The surface this nanobody covers on its target, an animal phenylalanine--tRNA ligase, is built mostly from helices. Leucine, isoleucine, valine and alanine side chains form a hydrophobic patch, accompanied by charged residues and a polar loop.

Target sequence: MKRTTKEKDKPLSKYPAVINDISFWLPSENYTENDFYDLVRTIGGDLVEKVDLIDKFEHPKTHKTSHCYRITYRHMERTLSQSEVRRVHQAVQEAAVRLLAVEGRF

Starting nanobody: QVQLVESGGGLVQAGGSLRLSCTASGRTDGILSTAWFRQAPGKERDRVSAIRGANGRTWYHDSVKGRFTISRDNAKNTVYLQMNSLKPEDTAVYYCAALKLDRDGGPSLKMYWGQGTQVTVSS

Predicted complex (target, then binder):
């Protein structure tokens, strides 16, 4: 085995992660997942370790699609404060609505 | 901060074309999107089209798809709206707006507006 599991066991950072989810209804067209990933990277910069799409849901009556993303905030050099993460996450939420025309479930 | 100046409006007959320009000056860093809005007399201001700053992706309201094209010239700090096949219902004041990310005191988003340019489409 082993590869190096090391890849699996390798620490990404010794500082704790702060996990925040964001869910929204998609517009009827012109949405891609990459648009959201790019937006999160632009706003969050070095504070964003990764973004995962963790759920997709289609409302059975309206046929609207919802996505839920999990944003892992972590810094390689320090512990992040809750207030700085909150500011970044709020800016991501606002930008998603304004730039990508999503409807927030926040 | 950032200032936006629109130009290119005017009077045109239905079926005609106009090209609007929006030139940004001042603190132009951190613009995430530039958009055109329009407001007809007695109506609310509506988003017409937008272009994202980083990747150039575009958005159009259904009422203008296929007729209007938004584009950008980064060397001139200018965003354009090419309006073809104009209709009387396109008559409005057209506003340029920029959504800008400011990082002073943490990230925050602000919208900056130009003063508008009149477009009148006669039948």
């Amino acid at each position: 085995m082993k590869r190096t599991t090391k890849e699996k066991d390798k620490p990404l950072s010794k500082y704790p992660a702060v996990i925040n989810d964001i869910s929204f209804w998609l517009p009827s067209e012109n949405y891609t997942e990459n648009d959201f990933y790019d937006l999160v990277r632009t706003i969050g910069g070095d504070l964003v370790e990764k973004v995962d799409l963790i759920d997709k849901f289609e409302h059975p009556k309206t046929h609207k699609t919802s996505h839920c993303y999990r944003i892992t905030y972590r810094h390689m050099e320090r512990t992040l404060s809750q207030s700085e993460v909150r500011r970044v996450h709020q800016a991501v939420q606002e930008a998603a609505v304004r730039l990508l025309a999503v409807e927030g479930r926040f | 901060q950032v200032q936006l100046v629109e130009s290119g409006g005017g009077l045109v007959q239905a079926g005609g074309s106009l090209r609007l320009s929006c030139t940004a000056s001042g603190r132009t860093d951190g613009i995430l999107s530039t958009a055109w809005f329009r407001q007809a007399p007695g109506k609310e201001r509506d988003r017409v089209s937008a272009i994202r700053g980083a990747n150039g992706r575009t958005w159009y309201h259904d009422s203008v798809k296929g007729r209007f094209t938004i584009s950008r010239d980064n060397a001139k700090n200018t965003v354009y709206l090419q309006m073809n096949s104009l209709k009387p219902e396109d008559t409005a004041v057209y506003y340029c707006a920029a959504l800008k990310l400011d990082r002073d005191g943490g990230p925050s988003l602000k919208m900056y507006w130009g003063q508008g340019t009149q477009v009148t489409v006669s039948s």

Residues are numbered sequentially along each chain, not by an antibody scheme. At the start, the binder's CDR2 loop pairs R52 and R57 with target D35, L32 in CDR1 rests against target L99, and CDR3 reaches across the helices. Every structure here, and every gain, loss or tie, is a computational estimate rather than a measurement. Each variant is made from, and compared with, the best design so far, called the template.

## Variant 1: S33G and R57K

Do S33G in CDR1 and R57K in CDR2 reduce the binder's predicted affinity?

Result: No, they raise it, and this variant becomes the template.

Lysine keeps arginine's salt bridge to target D35, while glycine, like serine, only grazes target L99. Elsewhere, binder R52 and T58 gain hydrogen bonds to target N30, and binder D62 no longer sits near the like-charged target E29. CDR2 may be settling more comfortably, but neither substitution can be credited alone.

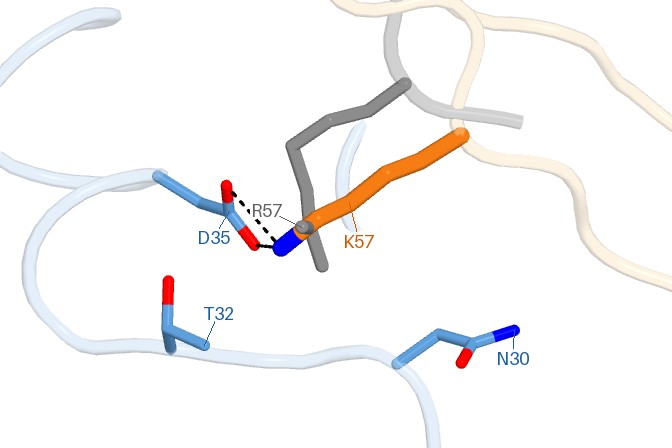
R57K beside target N30, T32 and D35, with the old side chain gray, the new one orange and target residues blue. Throughout, dashed lines are the polar contacts of just the one model drawn; the text follows the consensus of the predictions, so the two can differ.

## Variant 2: M111E

Suppose someone swaps in M111E in CDR3. Is that an upgrade for predicted binding?

Result: No, more of a wash, so the template keeps M111.

Methionine lies against target R98, and glutamate replaces that packing with a salt bridge. Charged groups must shed some water to pair up, which may cancel the benefit.

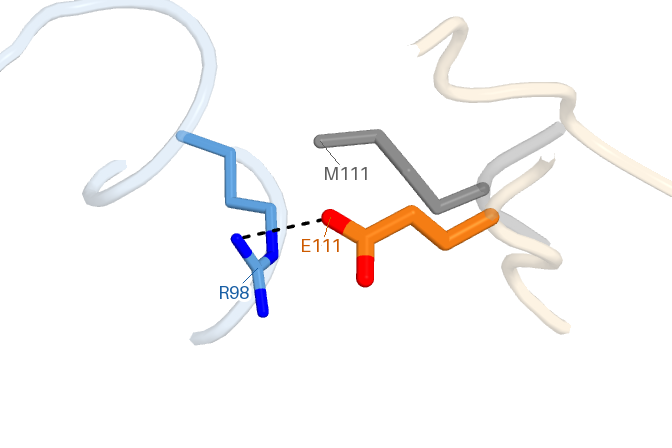
M111E next to target R98.

## Variant 3: G33S and R103I

If the binder carries G33S in CDR1 and R103I in CDR3, does its modelled binding get stronger?

Result: No, it weakens sharply, and both are dropped.

Binder R103 hydrogen-bonds to the backbone of target T42. An isoleucine side chain cannot do that, and it finds no lasting contact. Serine still only brushes target L99, but the bonds from binder R52 and T58 to target N30 disappear. Either substitution could be responsible for the decline.

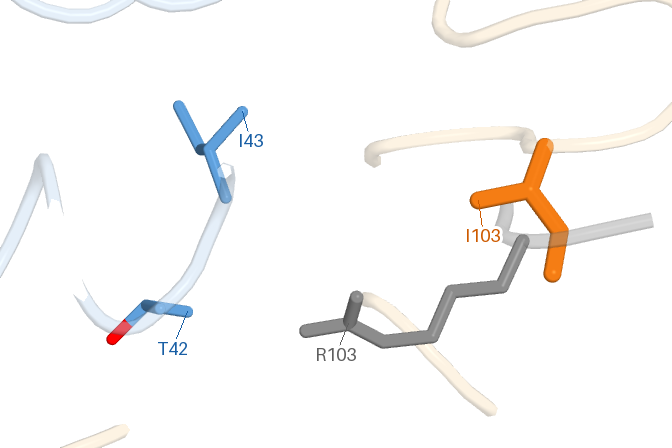
R103I with target T42 and I43.

## Variant 4: R52M and P107I

Is a variant with R52M in CDR2 and P107I in CDR3 predicted to bind less or more avidly than the template?

Result: About equally avidly. The template stands.

Methionine gives up arginine's links to target N30, D35 and L100 and leans on target L99 instead. Isoleucine meets target V88 just as proline does. The tie suggests that the salt bridge from position 52 is replaceable, though new contacts, such as binder L32 against target I43, may compensate.

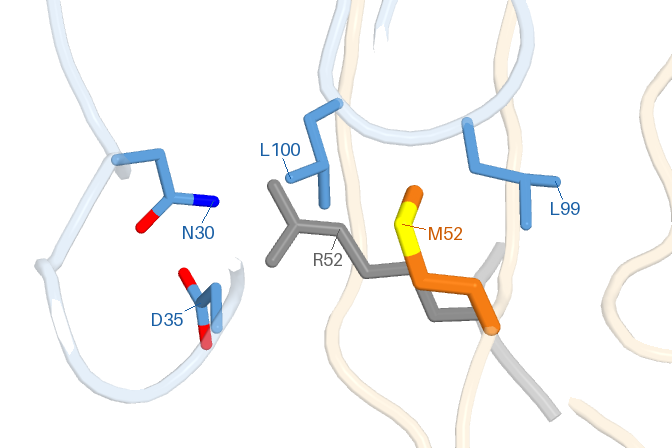
R52M among target N30, D35, L99 and L100.

## Variant 5: R52H and T58H

How do R52H and T58H, both in CDR2, affect the modelled bound state?

Result: It is destabilised, so neither is kept.

H52 touches target L99 and hydrogen-bonds to its backbone, but loses arginine's contacts with target N30, D35 and L100. H58 loses the backbone hydrogen bond that threonine makes to target N30. A looser hold on this polar region is a plausible cause, though the two effects cannot be separated.

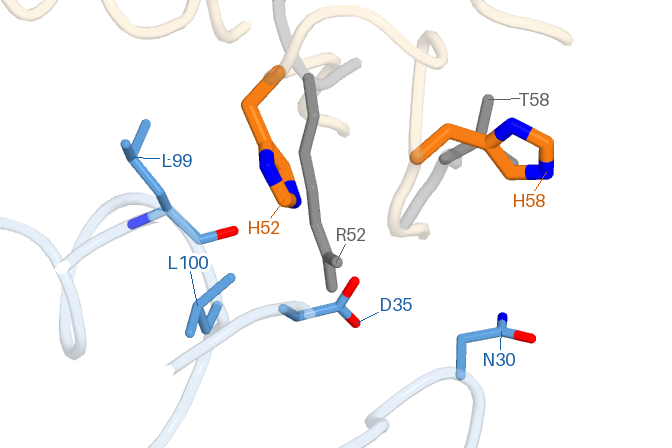
R52H and T58H near target N30, D35, L99 and L100.

## Variant 6: G33E and L109I

Would ordering G33E in CDR1 with L109I in CDR3 give a better predicted binder?

Result: No, an equivalent one, and the template is unchanged.

Glutamate makes fuller contact with target L99 than glycine does, and isoleucine covers target A91, E94 and A95 as leucine does. Binder R52 and T58 lose their hydrogen bonds to target N30, so that loss need not bring a penalty overall.

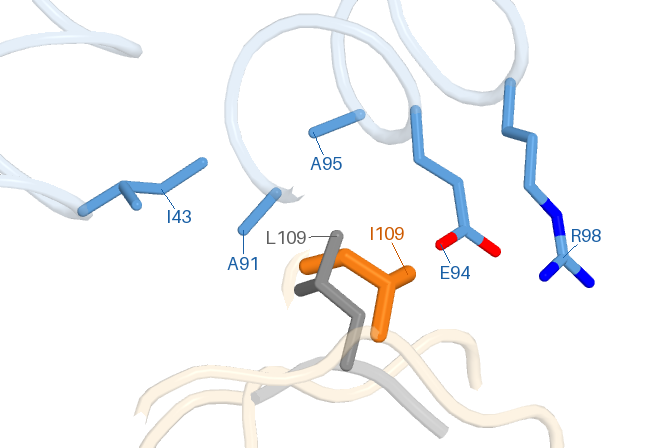
L109I facing target I43, A91, E94, A95 and R98.

## Variant 7: G33F and G105D

Do G33F in CDR1 and G105D in CDR3 reduce computed affinity?

Result: Yes, by a wide margin. Both are discarded.

Phenylalanine reaches target R98 and L99, where glycine hardly makes contact, and aspartate preserves the backbone hydrogen bond to target R87. The bonds to target N30 vanish, but they also do in the neutral variant 6. The contacts leave the size of the drop unexplained; replacing either glycine might strain its loop.

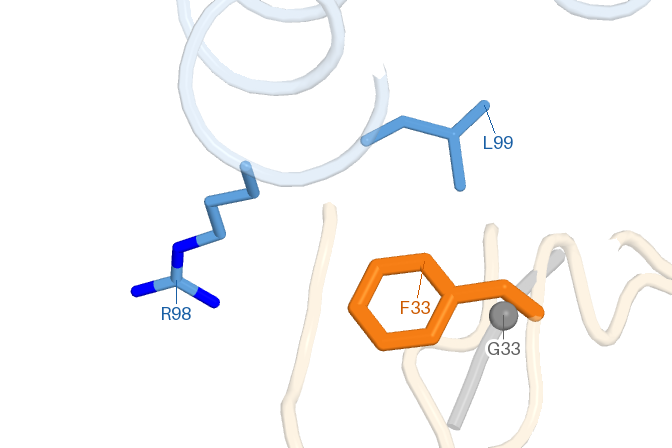
G33F alongside target R98 and L99.

## Variant 8: L109V

Suppose L109V goes into CDR3. Is that an upgrade for expected binding?

Result: Yes, an upgrade. V109 joins G33 and K57 in the template.

Valine, one carbon smaller than leucine, stays against target A91 and E94 but lets go of A95. Over in CDR2, R52 gains contact with target L99 and K57 with target N30. This lone substitution earns the credit, perhaps because a shorter side chain lets the whole binder seat better against the helix.

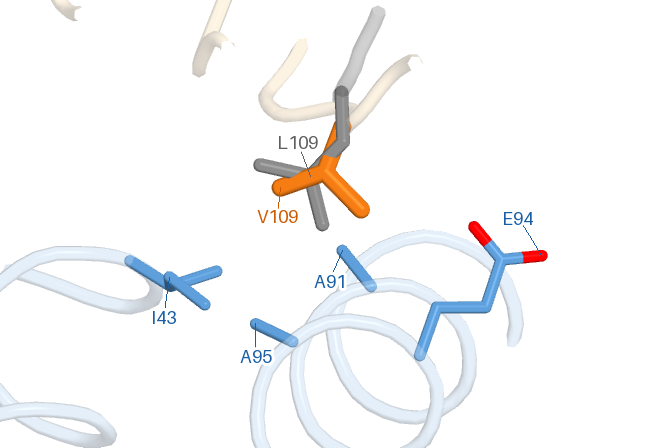
L109V with target I43, A91, E94 and A95.

## Variant 9: L32I

If CDR1 carries L32I, does predicted binding get stronger?

Result: No, it becomes much weaker, and L32 stays.

Both isomers touch target L99. Elsewhere, binder R52 and K57 lose contacts with target N30, while binder D62 gains a hydrogen bond to target S28 but nears the negative target E29. Isoleucine branches closer to the backbone than leucine, and that difference in shape may disturb how the neighbouring loops sit.

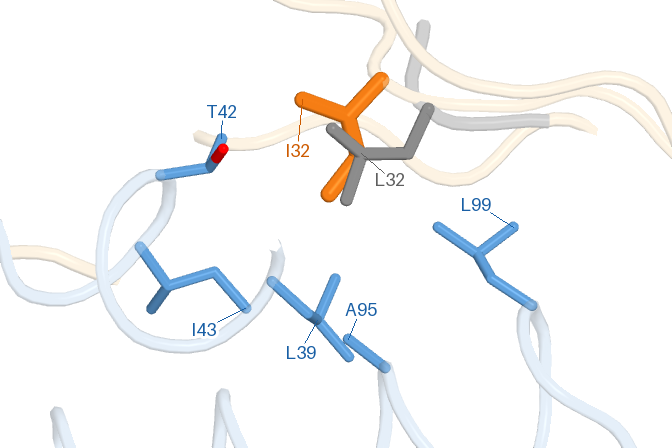
L32I amid target L39, T42, I43, A95 and L99.

## Variant 10: K57V

With K57V in CDR2, does the modelled variant bind less or more avidly than the template?

Result: About equally avidly, so K57 remains.

Valine loses lysine's salt bridge to target D35 and only skims target N30. That this costs so little suggests redundancy, since binder R52 also pairs with target D35 in this template.

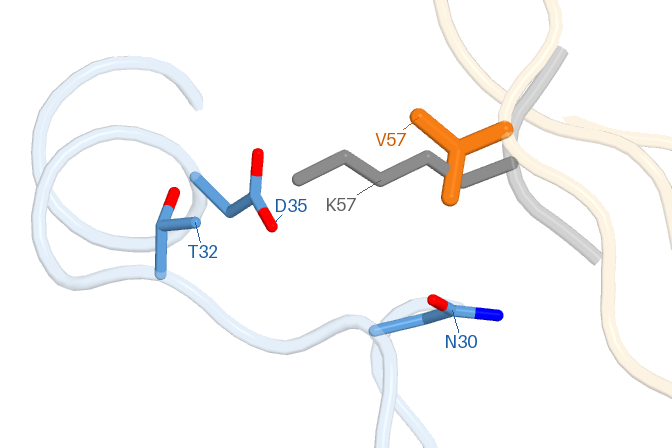
K57V near target N30, T32 and D35.

## Variant 11: D104Y

What does D104Y in CDR3 do to the computed bound state?

Result: It is essentially unaltered, and the template keeps D104.

Aspartate and tyrosine both make only glancing contact with target R87. Some packing by binder K57 and V109 is lost, with little apparent effect. Position 104 seems too peripheral for its charge or size to matter much.

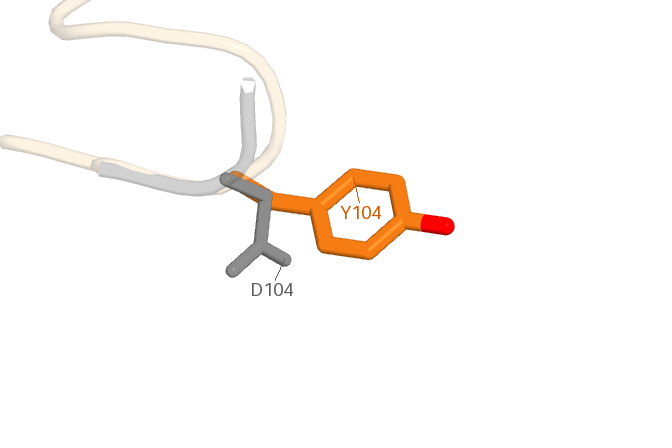
D104Y, with no target residue close enough to draw.

## Variant 12: L32I and M111E

Would combining L32I in CDR1 with M111E in CDR3 give a better predicted binder?

Result: No, a far worse one. Neither is carried forward.

I32 adds contact with target I43, and E111 adds a salt bridge to target R98 while still lying against it. However, binder R47 loses its hydrogen bond to that arginine's backbone, and binder R52 and K57 again lose contacts with target N30. L32I is the likely cause, since it is very damaging alone, whereas M111E is neutral on an earlier template.

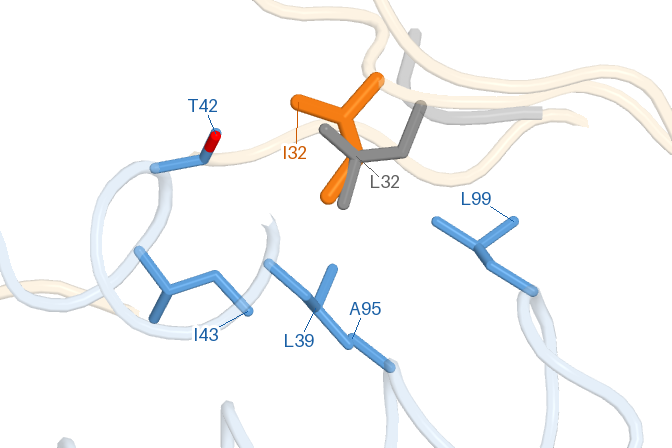
L32I in this variant, with target L39, T42, I43, A95 and L99.

## Variant 13: R52F and G53F

Do R52F and G53F, neighbours in CDR2, reduce predicted affinity?

Result: No, they raise it, and both enter the template.

F52 gives up arginine's bonds to target N30 and D35, keeps target L99 and L100, and extends to target D38 and L39. An aromatic ring plausibly suits this leucine-rich patch. Binder N55 and K57 gain hydrogen bonds to target D38 and N30 respectively, and binder L32 moves from target L99 to I43. F53, like the glycine it replaces, has no stable target contact, but it could shape the loop, so the credit belongs to the pair.

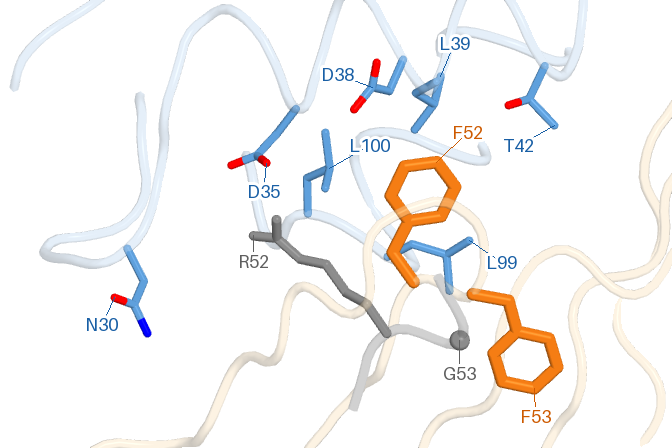
R52F and G53F with target N30, D35, D38, L39, L99 and L100.

## Variant 14: N55R and G105S

Suppose someone swaps in N55R in CDR2 and G105S in CDR3. Is that an upgrade for modelled binding?

Result: No, a downgrade. The template stands.

Arginine replaces asparagine's hydrogen bonds to target D35 and D38 with salt bridges and also touches target N34. Serine retains the backbone bond to target R87. These favourable-looking contacts do not explain the decline. Immobilising and dehydrating arginine may be costly, or position 105 may need glycine's flexibility.

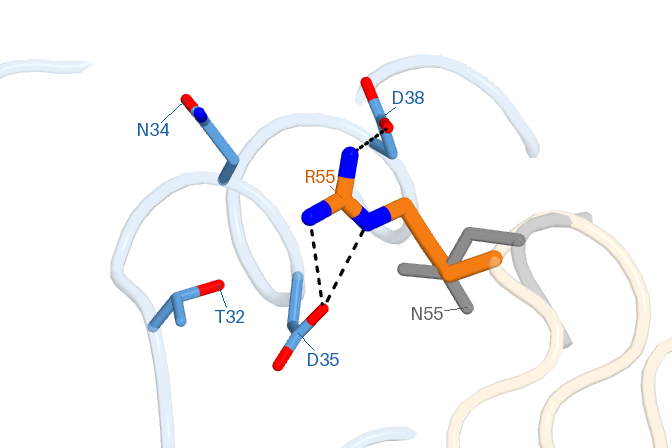
N55R beside target T32, N34, D35 and D38.

## Variant 15: G33F and F52R

If the binder carries G33F in CDR1 and F52R in CDR2, is binding expected to strengthen?

Result: No, it is predicted to weaken greatly, and both are rejected.

R52 regains its salt bridge to target D35 but lacks the ring's contacts with target D38, L39 and L100. F33 again presses on target R98 and L99, while binder L32, R47 and N55 lose contacts. Crowding at 33 and poorer packing at 52 could both contribute.

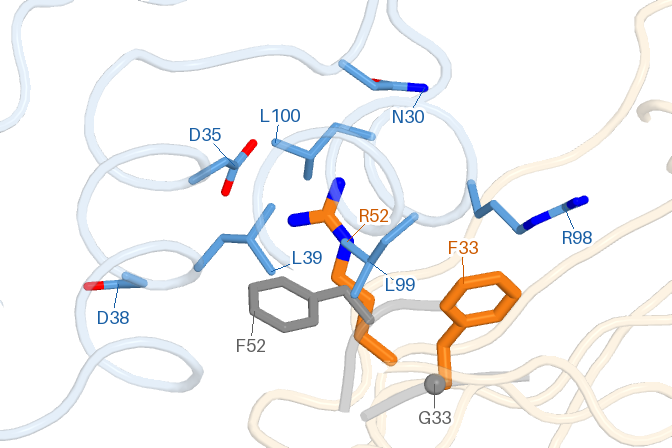
F52R and G33F among target D35, D38, L39, R98, L99 and L100.

## Variant 16: G33I and P107M

Is a variant with G33I in CDR1 and P107M in CDR3 predicted to bind less or more avidly?

Result: Much less avidly, so the template is retained.

Isoleucine sits against target L99, which glycine scarcely reaches, and methionine keeps proline's contact with target V88 but not L47. The binder shifts on the target, and its F52 loses target L99 and L100. Added bulk at 33 or the loss of proline's rigidity might drive that movement.

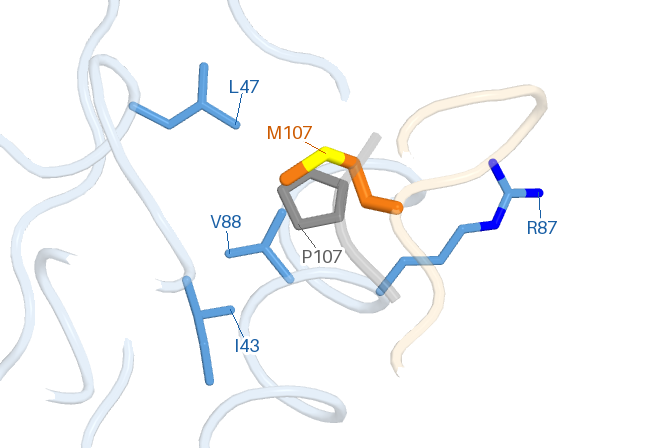
P107M near target I43, L47, R87 and V88.

## What this target wants

The best design is variant 13, which carries S33G, R52F, G53F, R57K and L109V. It is predicted to bind far better than the start, with a confidently modelled interface.

Final sequence: QVQLVESGGGLVQAGGSLRLSCTASGRTDGILGTAWFRQAPGKERDRVSAIFFANGKTWYHDSVKGRFTISRDNAKNTVYLQMNSLKPEDTAVYYCAALKLDRDGGPSVKMYWGQGTQVTVSS

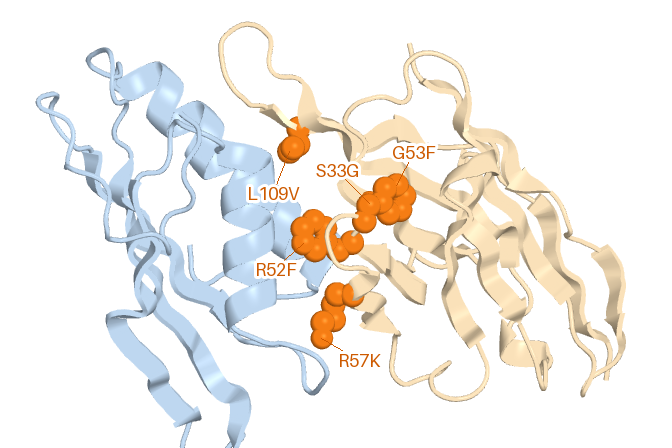
The final complex, with the target pale blue, the binder pale orange and side chains that differ from the start as orange spheres.

The predictions favor well-fitted hydrophobic side chains over the helices: phenylalanine at binder position 52, introduced together with F53, against target L39, L99 and L100; a compact valine at 109 against target A91 and E94; and leucine at 32 against target I43. Binder L99, L101, P107 and M111 extend this packing.

Around it, the favored design keeps polar contacts: N55 to target D35 and D38, K57 to target N30 and D35, and R47 and R103 to the target's backbone. Extra salt bridges bring no predicted gain in the variants tried.

The predictions argue against isoleucine at 32 and, less directly, against giving up R103 or the glycines at 33 and 105. Those three positions change only alongside other substitutions, and a variant with E33 is tolerated, so glycine is the safer choice rather than a demonstrated requirement.